Q: The target is a DUF3347 domain-containing protein from Elizabethkingia miricola, possibly just one domain of it.

Its sequence is: MRNIIITALIGLSLSACADKKIKSEDKERQNIINKNNSEDVTGAEEPETPFSVKEIISSYLSIKNALTKDDGEATAEAAKKLFETLETTNADTLDKEKKSIFIDIYESIRENAEHISTNAGNVEHQREHFALLSRDINDLTDNFGTAGLKLYLDFCPMYNKQKGAVWVSEKKEIINPYYGPKMSDCGSVKKEL

The starting minibinder, 63 residues long, is: MLEEFEKEAERLLKELREAKEAGDELEFMEIRQSLRVLFTKMVKNGFSEEADKYSKIRKEIKK

Co-folded model of the target and the binder:
Amino acid sequence: MRNIIITALIGLSLSACADKKIKSEDKERQNIINKNNSEDVTGAEEPETPFSVKEIISSYLSIKNALTKDDGEATAEAAKKLFETLETTNADTLDKEKKSIFIDIYESIRENAEHISTNAGNVEHQREHFALLSRDINDLTDNFGTAGLKLYLDFCPMYNKQKGAVWVSEKKEIINPYYGPKMSDCGSVKKEL
Amino acid sequence: MLEEFEKEAERLLKELREAKEAGDELEFMEIRQSLRVLFTKMVKNGFSEEADKYSKIRKEIKK
């Protein structure tokens, strides 16, 4: 099992976190923003540092969108990006229990993404792993939230010999990733995440 | 409630071993997801020590 290799990003912590961006000069507007300590107070109410599931979810959505077009090559490329995104996700600020939960989900996401990324010529196999990946993403949002994204949990009852399968979408409109154009409207919104 | 959780954990672990022996990778991965969800539920219901026991057993069962 490979470790989460995000250490390359940690080396940058010695250089000032993104504060260079914070203090990038906006003349008078910087002064106004700095005087408005409500942002600092508001920031204090959100104690987390850079942990976020946003990039994982966004990369997943690229896989979903490629599958809605029946495009195995784009699907594989998007899964490669998800794999790379996982390598840069920093879980070190999570408490012990949350970190353990994240690592279990992370390993499953990475495994499914690998299968999808290496099967560009077999959209059916990509969809089998996408179904498992979609369950992992739903589980991720249950434990860590949606990072401010408006997301829907959708369900198609016909996929996998009528066993059904879920997916997560950024759109309320049903555009099915399991059948693509053949049956793009199969499914319904199960709940908002 | 603990007895029902442990019964389900033991059932899923048996199925996990069977999926491994059959070489059924998709089934194996699906059962692992189900065990993760069960262990999280056990922890939320105050059964962290028992969930940890089954989680260690699960980790010994590799593809």

Where do they meet?

A: On a mostly helical target surface, where acidic D104, E111, D136 and D139 lie alongside hydrophobic I101, I105 and L132 and basic R135 and K163. The binder presents helix 2, supported by helix 3. All structures and binding outcomes here are computed, not measured.

Q: Does E25H/E30T, in helix 2, hurt or help binding?

A: It is predicted to hurt badly. H25 loses the hydrogen bond to target H115. T30 still touches target L132 but gives up the salt bridges to R135 and K163. Either mutation could be responsible.

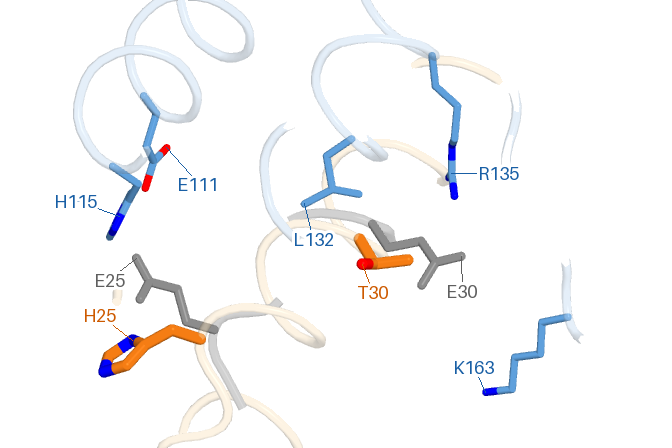
E25H/E30T, with old side chains gray, new ones orange, and target E111, H115, L132, R135 and K163 blue. Dashes in these pictures mark polar contacts in a single prediction; a bond that most other predictions lack is treated as absent in the text.

Q: Which way does R36W/T40H, further along that helix, shift affinity?

A: Sharply downward, by prediction. R36 forms salt bridges with target D136 and D139, which neutral tryptophan cannot replace, although it hydrogen-bonds to D104. H40 only grazes target I101 and D104. The binder also shifts, and its M29 leaves target L132.

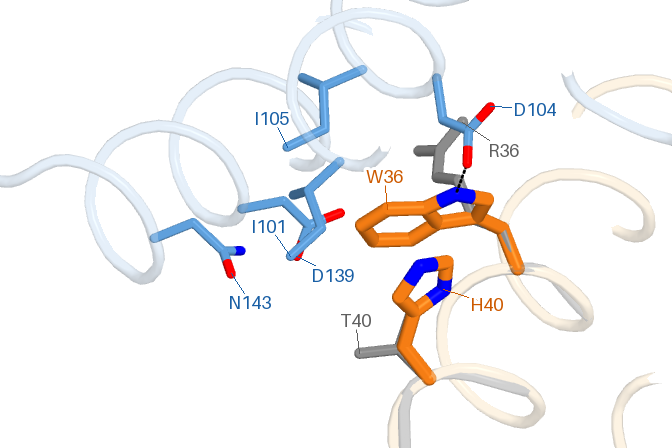
R36W/T40H near target I101, D104, I105, D139 and N143, with the old binder overlaid on the new pose.

Q: If the binder carried L26D, would binding get stronger?

A: No, it is expected to weaken greatly. L26, in helix 2, rests against target E128 and H129; with aspartate, the binder cannot be placed reliably. Trading a hydrophobic contact for a negative charge beside E128 is a plausible cause.

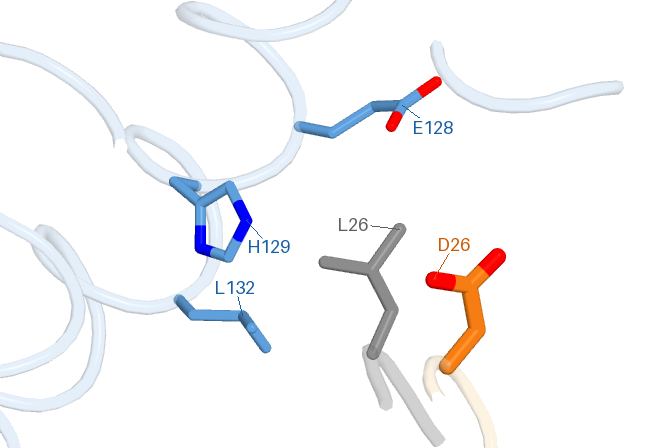
L26D with target E128, H129 and L132.

Q: Does swapping charges with E30R/R36E hurt or help?

A: It hurts predicted binding. Both positions lose their salt bridges: R30 sits near the similarly charged target R135, and E36 lies against acidic target D104. A new hydrogen bond from binder K44 to target N143 apparently cannot compensate.

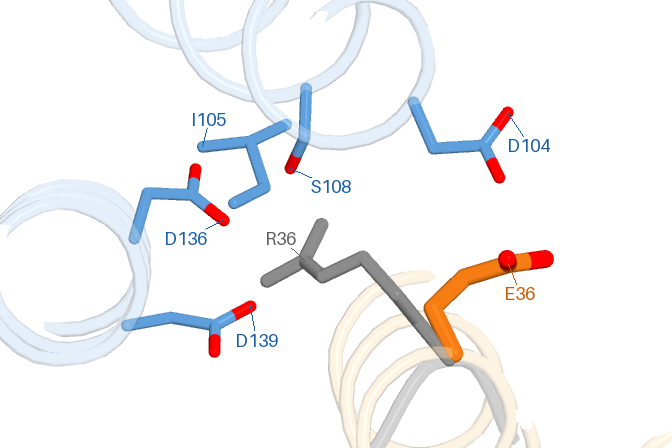
R36E with target D104, I105, S108, D136 and D139.

Q: Where does R32Y/S34N, in helix 2, move affinity?

A: Upward; predicted affinity rises, making this variant the best design so far. N34 hydrogen-bonds to target R135, which serine only brushes. Y32 gives up a salt bridge to target E111 and scarcely reaches D104, while binder K62 replaces K63 as a partner for E111. The new hydrogen bond may explain the gain, but neither mutation is tested alone.

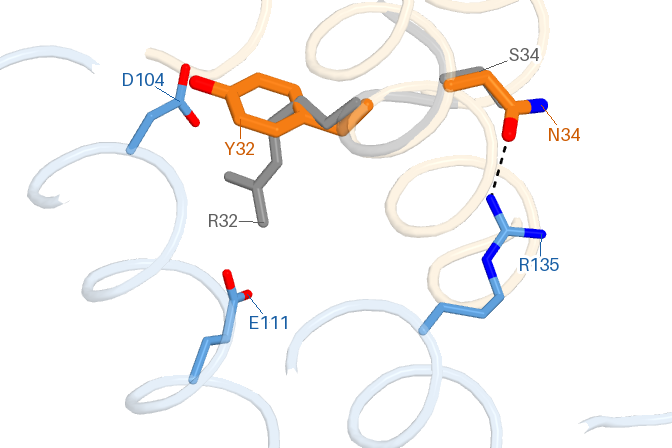
R32Y/S34N with target D104, E111 and R135.

Q: Would adding E25S/K62R to that design strengthen binding?

A: No, modelled binding weakens greatly. R62, in helix 3, bridges to target E107 as well as E111, but S25 loses the hydrogen bond to target H115 and the binder shifts. The earlier variant with E25H also loses that bond, which suggests it matters.

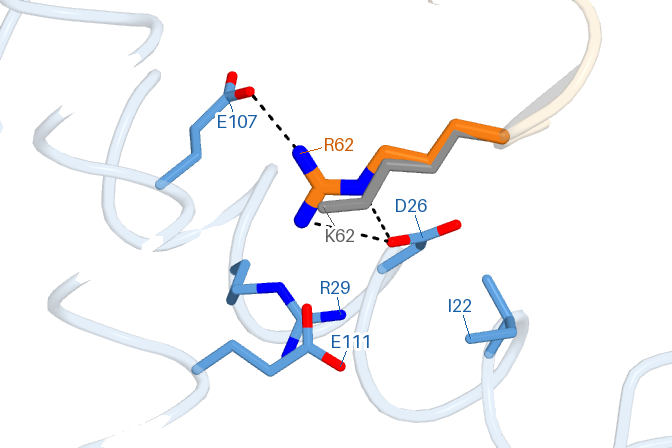
K62R near target E107 and E111, with the old binder overlaid on the new pose.

Q: Does R36S hurt or help?

A: It hurts, according to the prediction. Serine hydrogen-bonds to target D104 but loses the contact with I105 and the salt bridges to D136 and D139. Binder T40 and K44 gain contacts, yet arginine's reach and charge seem worth more.

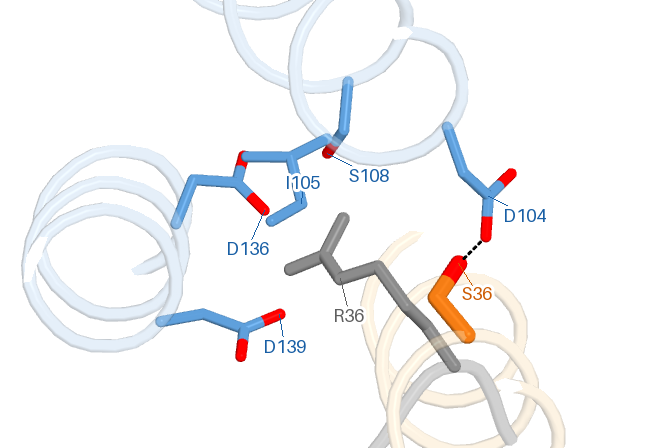
R36S with target D104, I105, S108, D136 and D139.

Q: In which direction does L26H/M29H, in helix 2, take affinity?

A: Steeply downward, as computed. L26 and M29 together cover target E111, E128, H129 and L132. Of these, the histidines retain only L132, and binder E25 loses its bond to target H115. Polar rings probably fit this patch less well than flexible hydrophobic chains.

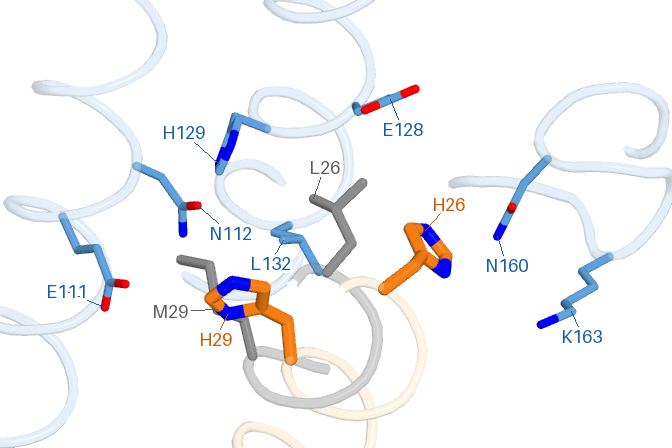
L26H/M29H with target E111, E128, H129, L132 and N160.

Q: With E30R/R58E, would binding get stronger?

A: No, it is predicted to become far weaker. R30 again puts positive charge beside target R135, and E58, in helix 3, loses the salt bridge to target D104. The binder moves, and its K62 separates from target E111.

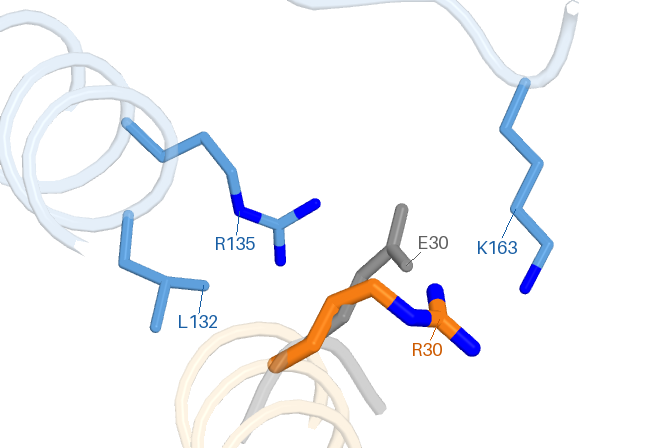
E30R with target L132, R135 and K163.

Q: Does E30D hurt or help?

A: It is expected to hurt. Aspartate keeps the salt bridge to target R135 but no longer reaches K163 or L132. Since the charge is unchanged, side-chain length appears to matter here.

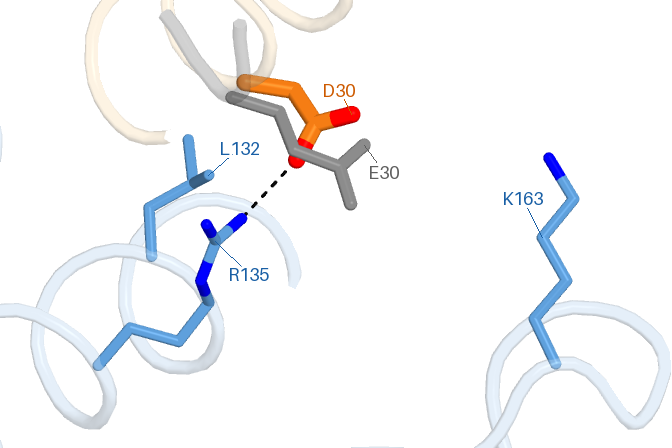
E30D with target L132, R135 and K163.

Q: How does K62Y shift affinity?

A: Predicted affinity drops a long way. Tyrosine replaces the salt bridge to target E111 with glancing contact at E107 and E111. The binder repositions: its K59 gains salt bridges to target D104 and E107, but its M29 leaves target H129 and L132. The damage may therefore extend to helix 2.

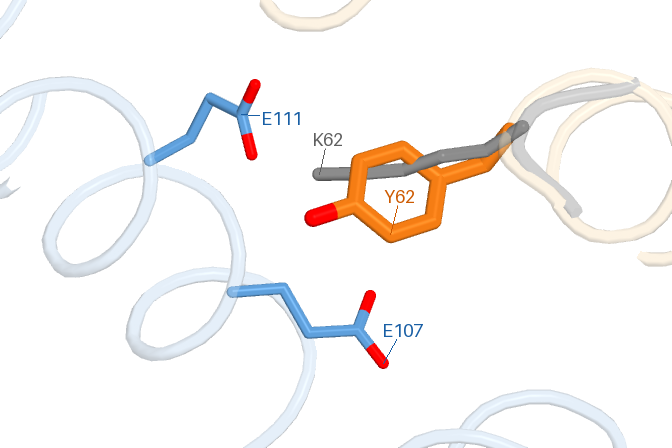
K62Y near target E107 and E111, with the old binder overlaid on the new pose.

Q: Would V43M, in helix 2, make binding stronger?

A: Yes, modelled binding strengthens, and V43M joins R32Y/S34N in the best design so far. Valine contacts target E97; methionine keeps that contact and also reaches I101 as the pose adjusts. The longer chain likely buries more hydrophobic surface.

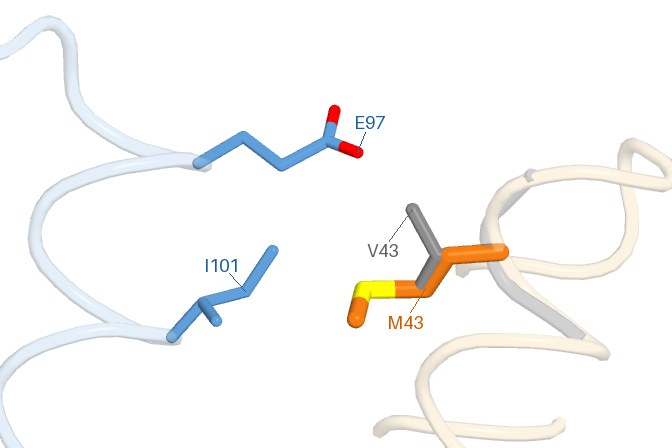
V43M with target E97 and I101.

Q: Does R58K hurt or help that design?

A: It hurts predicted binding, although lysine keeps the salt bridge to target D104. The binder shifts and its E30 lies less snugly against target R135, but the contacts do not clearly explain the result.

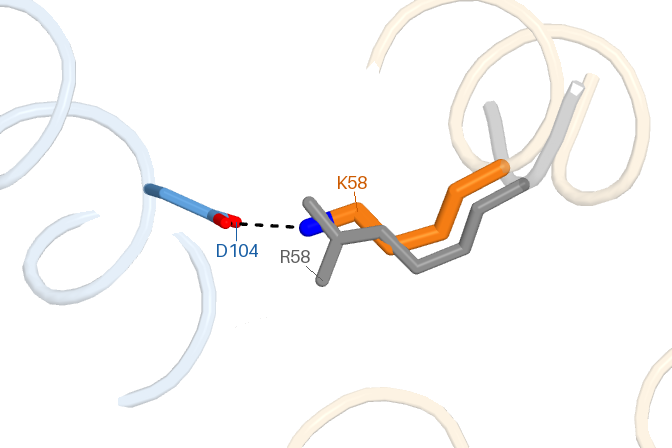
R58K with target D104.

Q: Which way does affinity go with E30L/Q33H?

A: Far downward, in the prediction. L30 still lies against target L132 and R135 but forms no salt bridges. Q33, in mid-helix 2, hydrogen-bonds to target R135, D136 and the L132 backbone, whereas histidine bonds to D139 instead. Binder N34 also lets go of R135, so the loss probably reflects a disrupted polar network.

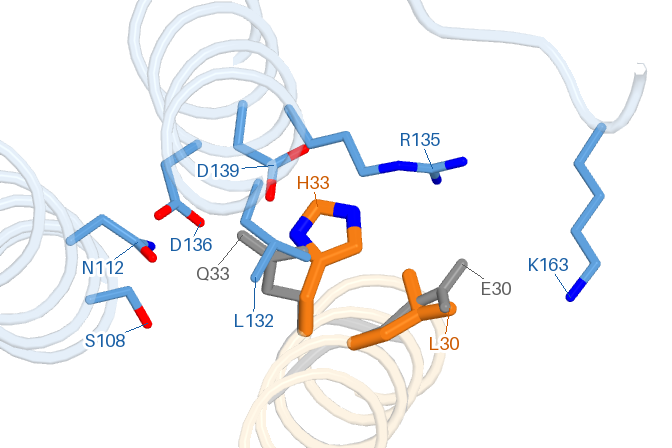
E30L/Q33H with target L132, R135, D136, D139 and K163.

Q: If the binder carried E30Y/T40I, would binding get stronger?

A: Yes, it is predicted to strengthen, and both mutations are kept. Y30 loses glutamate's salt bridges but lies against target N3, L132, R135 and K163, and hydrogen-bonds to R135 through both side chain and backbone. I40 settles onto target I101, whereas threonine only skims N143. In the shifted pose, binder R36 adds a salt bridge to target D104. The gain could come from either mutation or both.

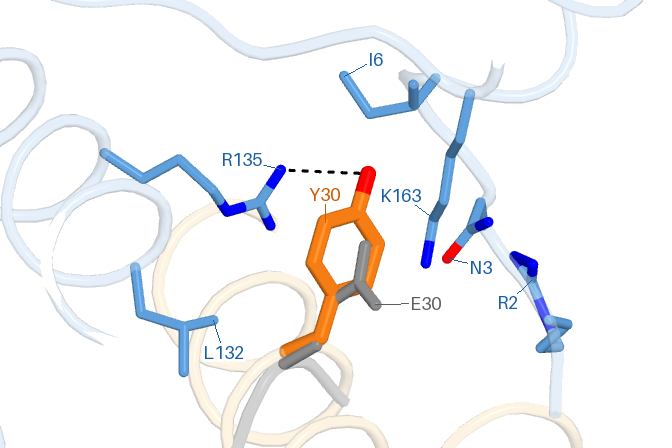
E30Y with target R2, N3, I6, L132, R135 and K163.

Q: Which design is best overall?

A: The one carrying E30Y/R32Y/S34N/T40I/V43M. Its predicted binding is far better than the starting design's, and its interface is modelled with confidence.

Its sequence is: MLEEFEKEAERLLKELREAKEAGDELEFMYIYQNLRVLFIKMMKNGFSEEADKYSKIRKEIKK

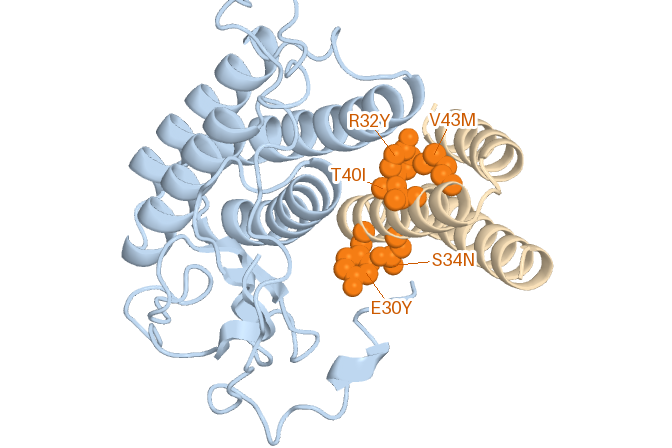
The whole final complex, with the target pale blue, the binder pale orange, and side chains that differ from the start as orange spheres.

Q: What does this target want from a binder?

A: The predictions favor a helix 2 with hydrophobic contacts on either side of a polar center. Binder L26 and M29 cover the patch around target H129, while I40 and M43 reach target I101. Between them, binder Q33 and N34 hydrogen-bond to target R135, and binder R36 supplies a long, positive side chain for target D104, D136 and D139.

Binder position 30 seems to need both reach and polar bonding, which glutamate and tyrosine each offer. At the edges, the predictions favor keeping binder E25 for target H115, and binder R58 and K62 for target D104 and E111, respectively. Support for binder E25, M29, Y30, Y32, Q33, N34 and I40 comes only from paired mutations, so it is less certain.

The predictions disfavor polar replacements at binder position 26, like charges facing target R135 or the acidic patch, and shorter side chains at binder positions 30, 36 and 58, even where E30D and R58K preserve the charge.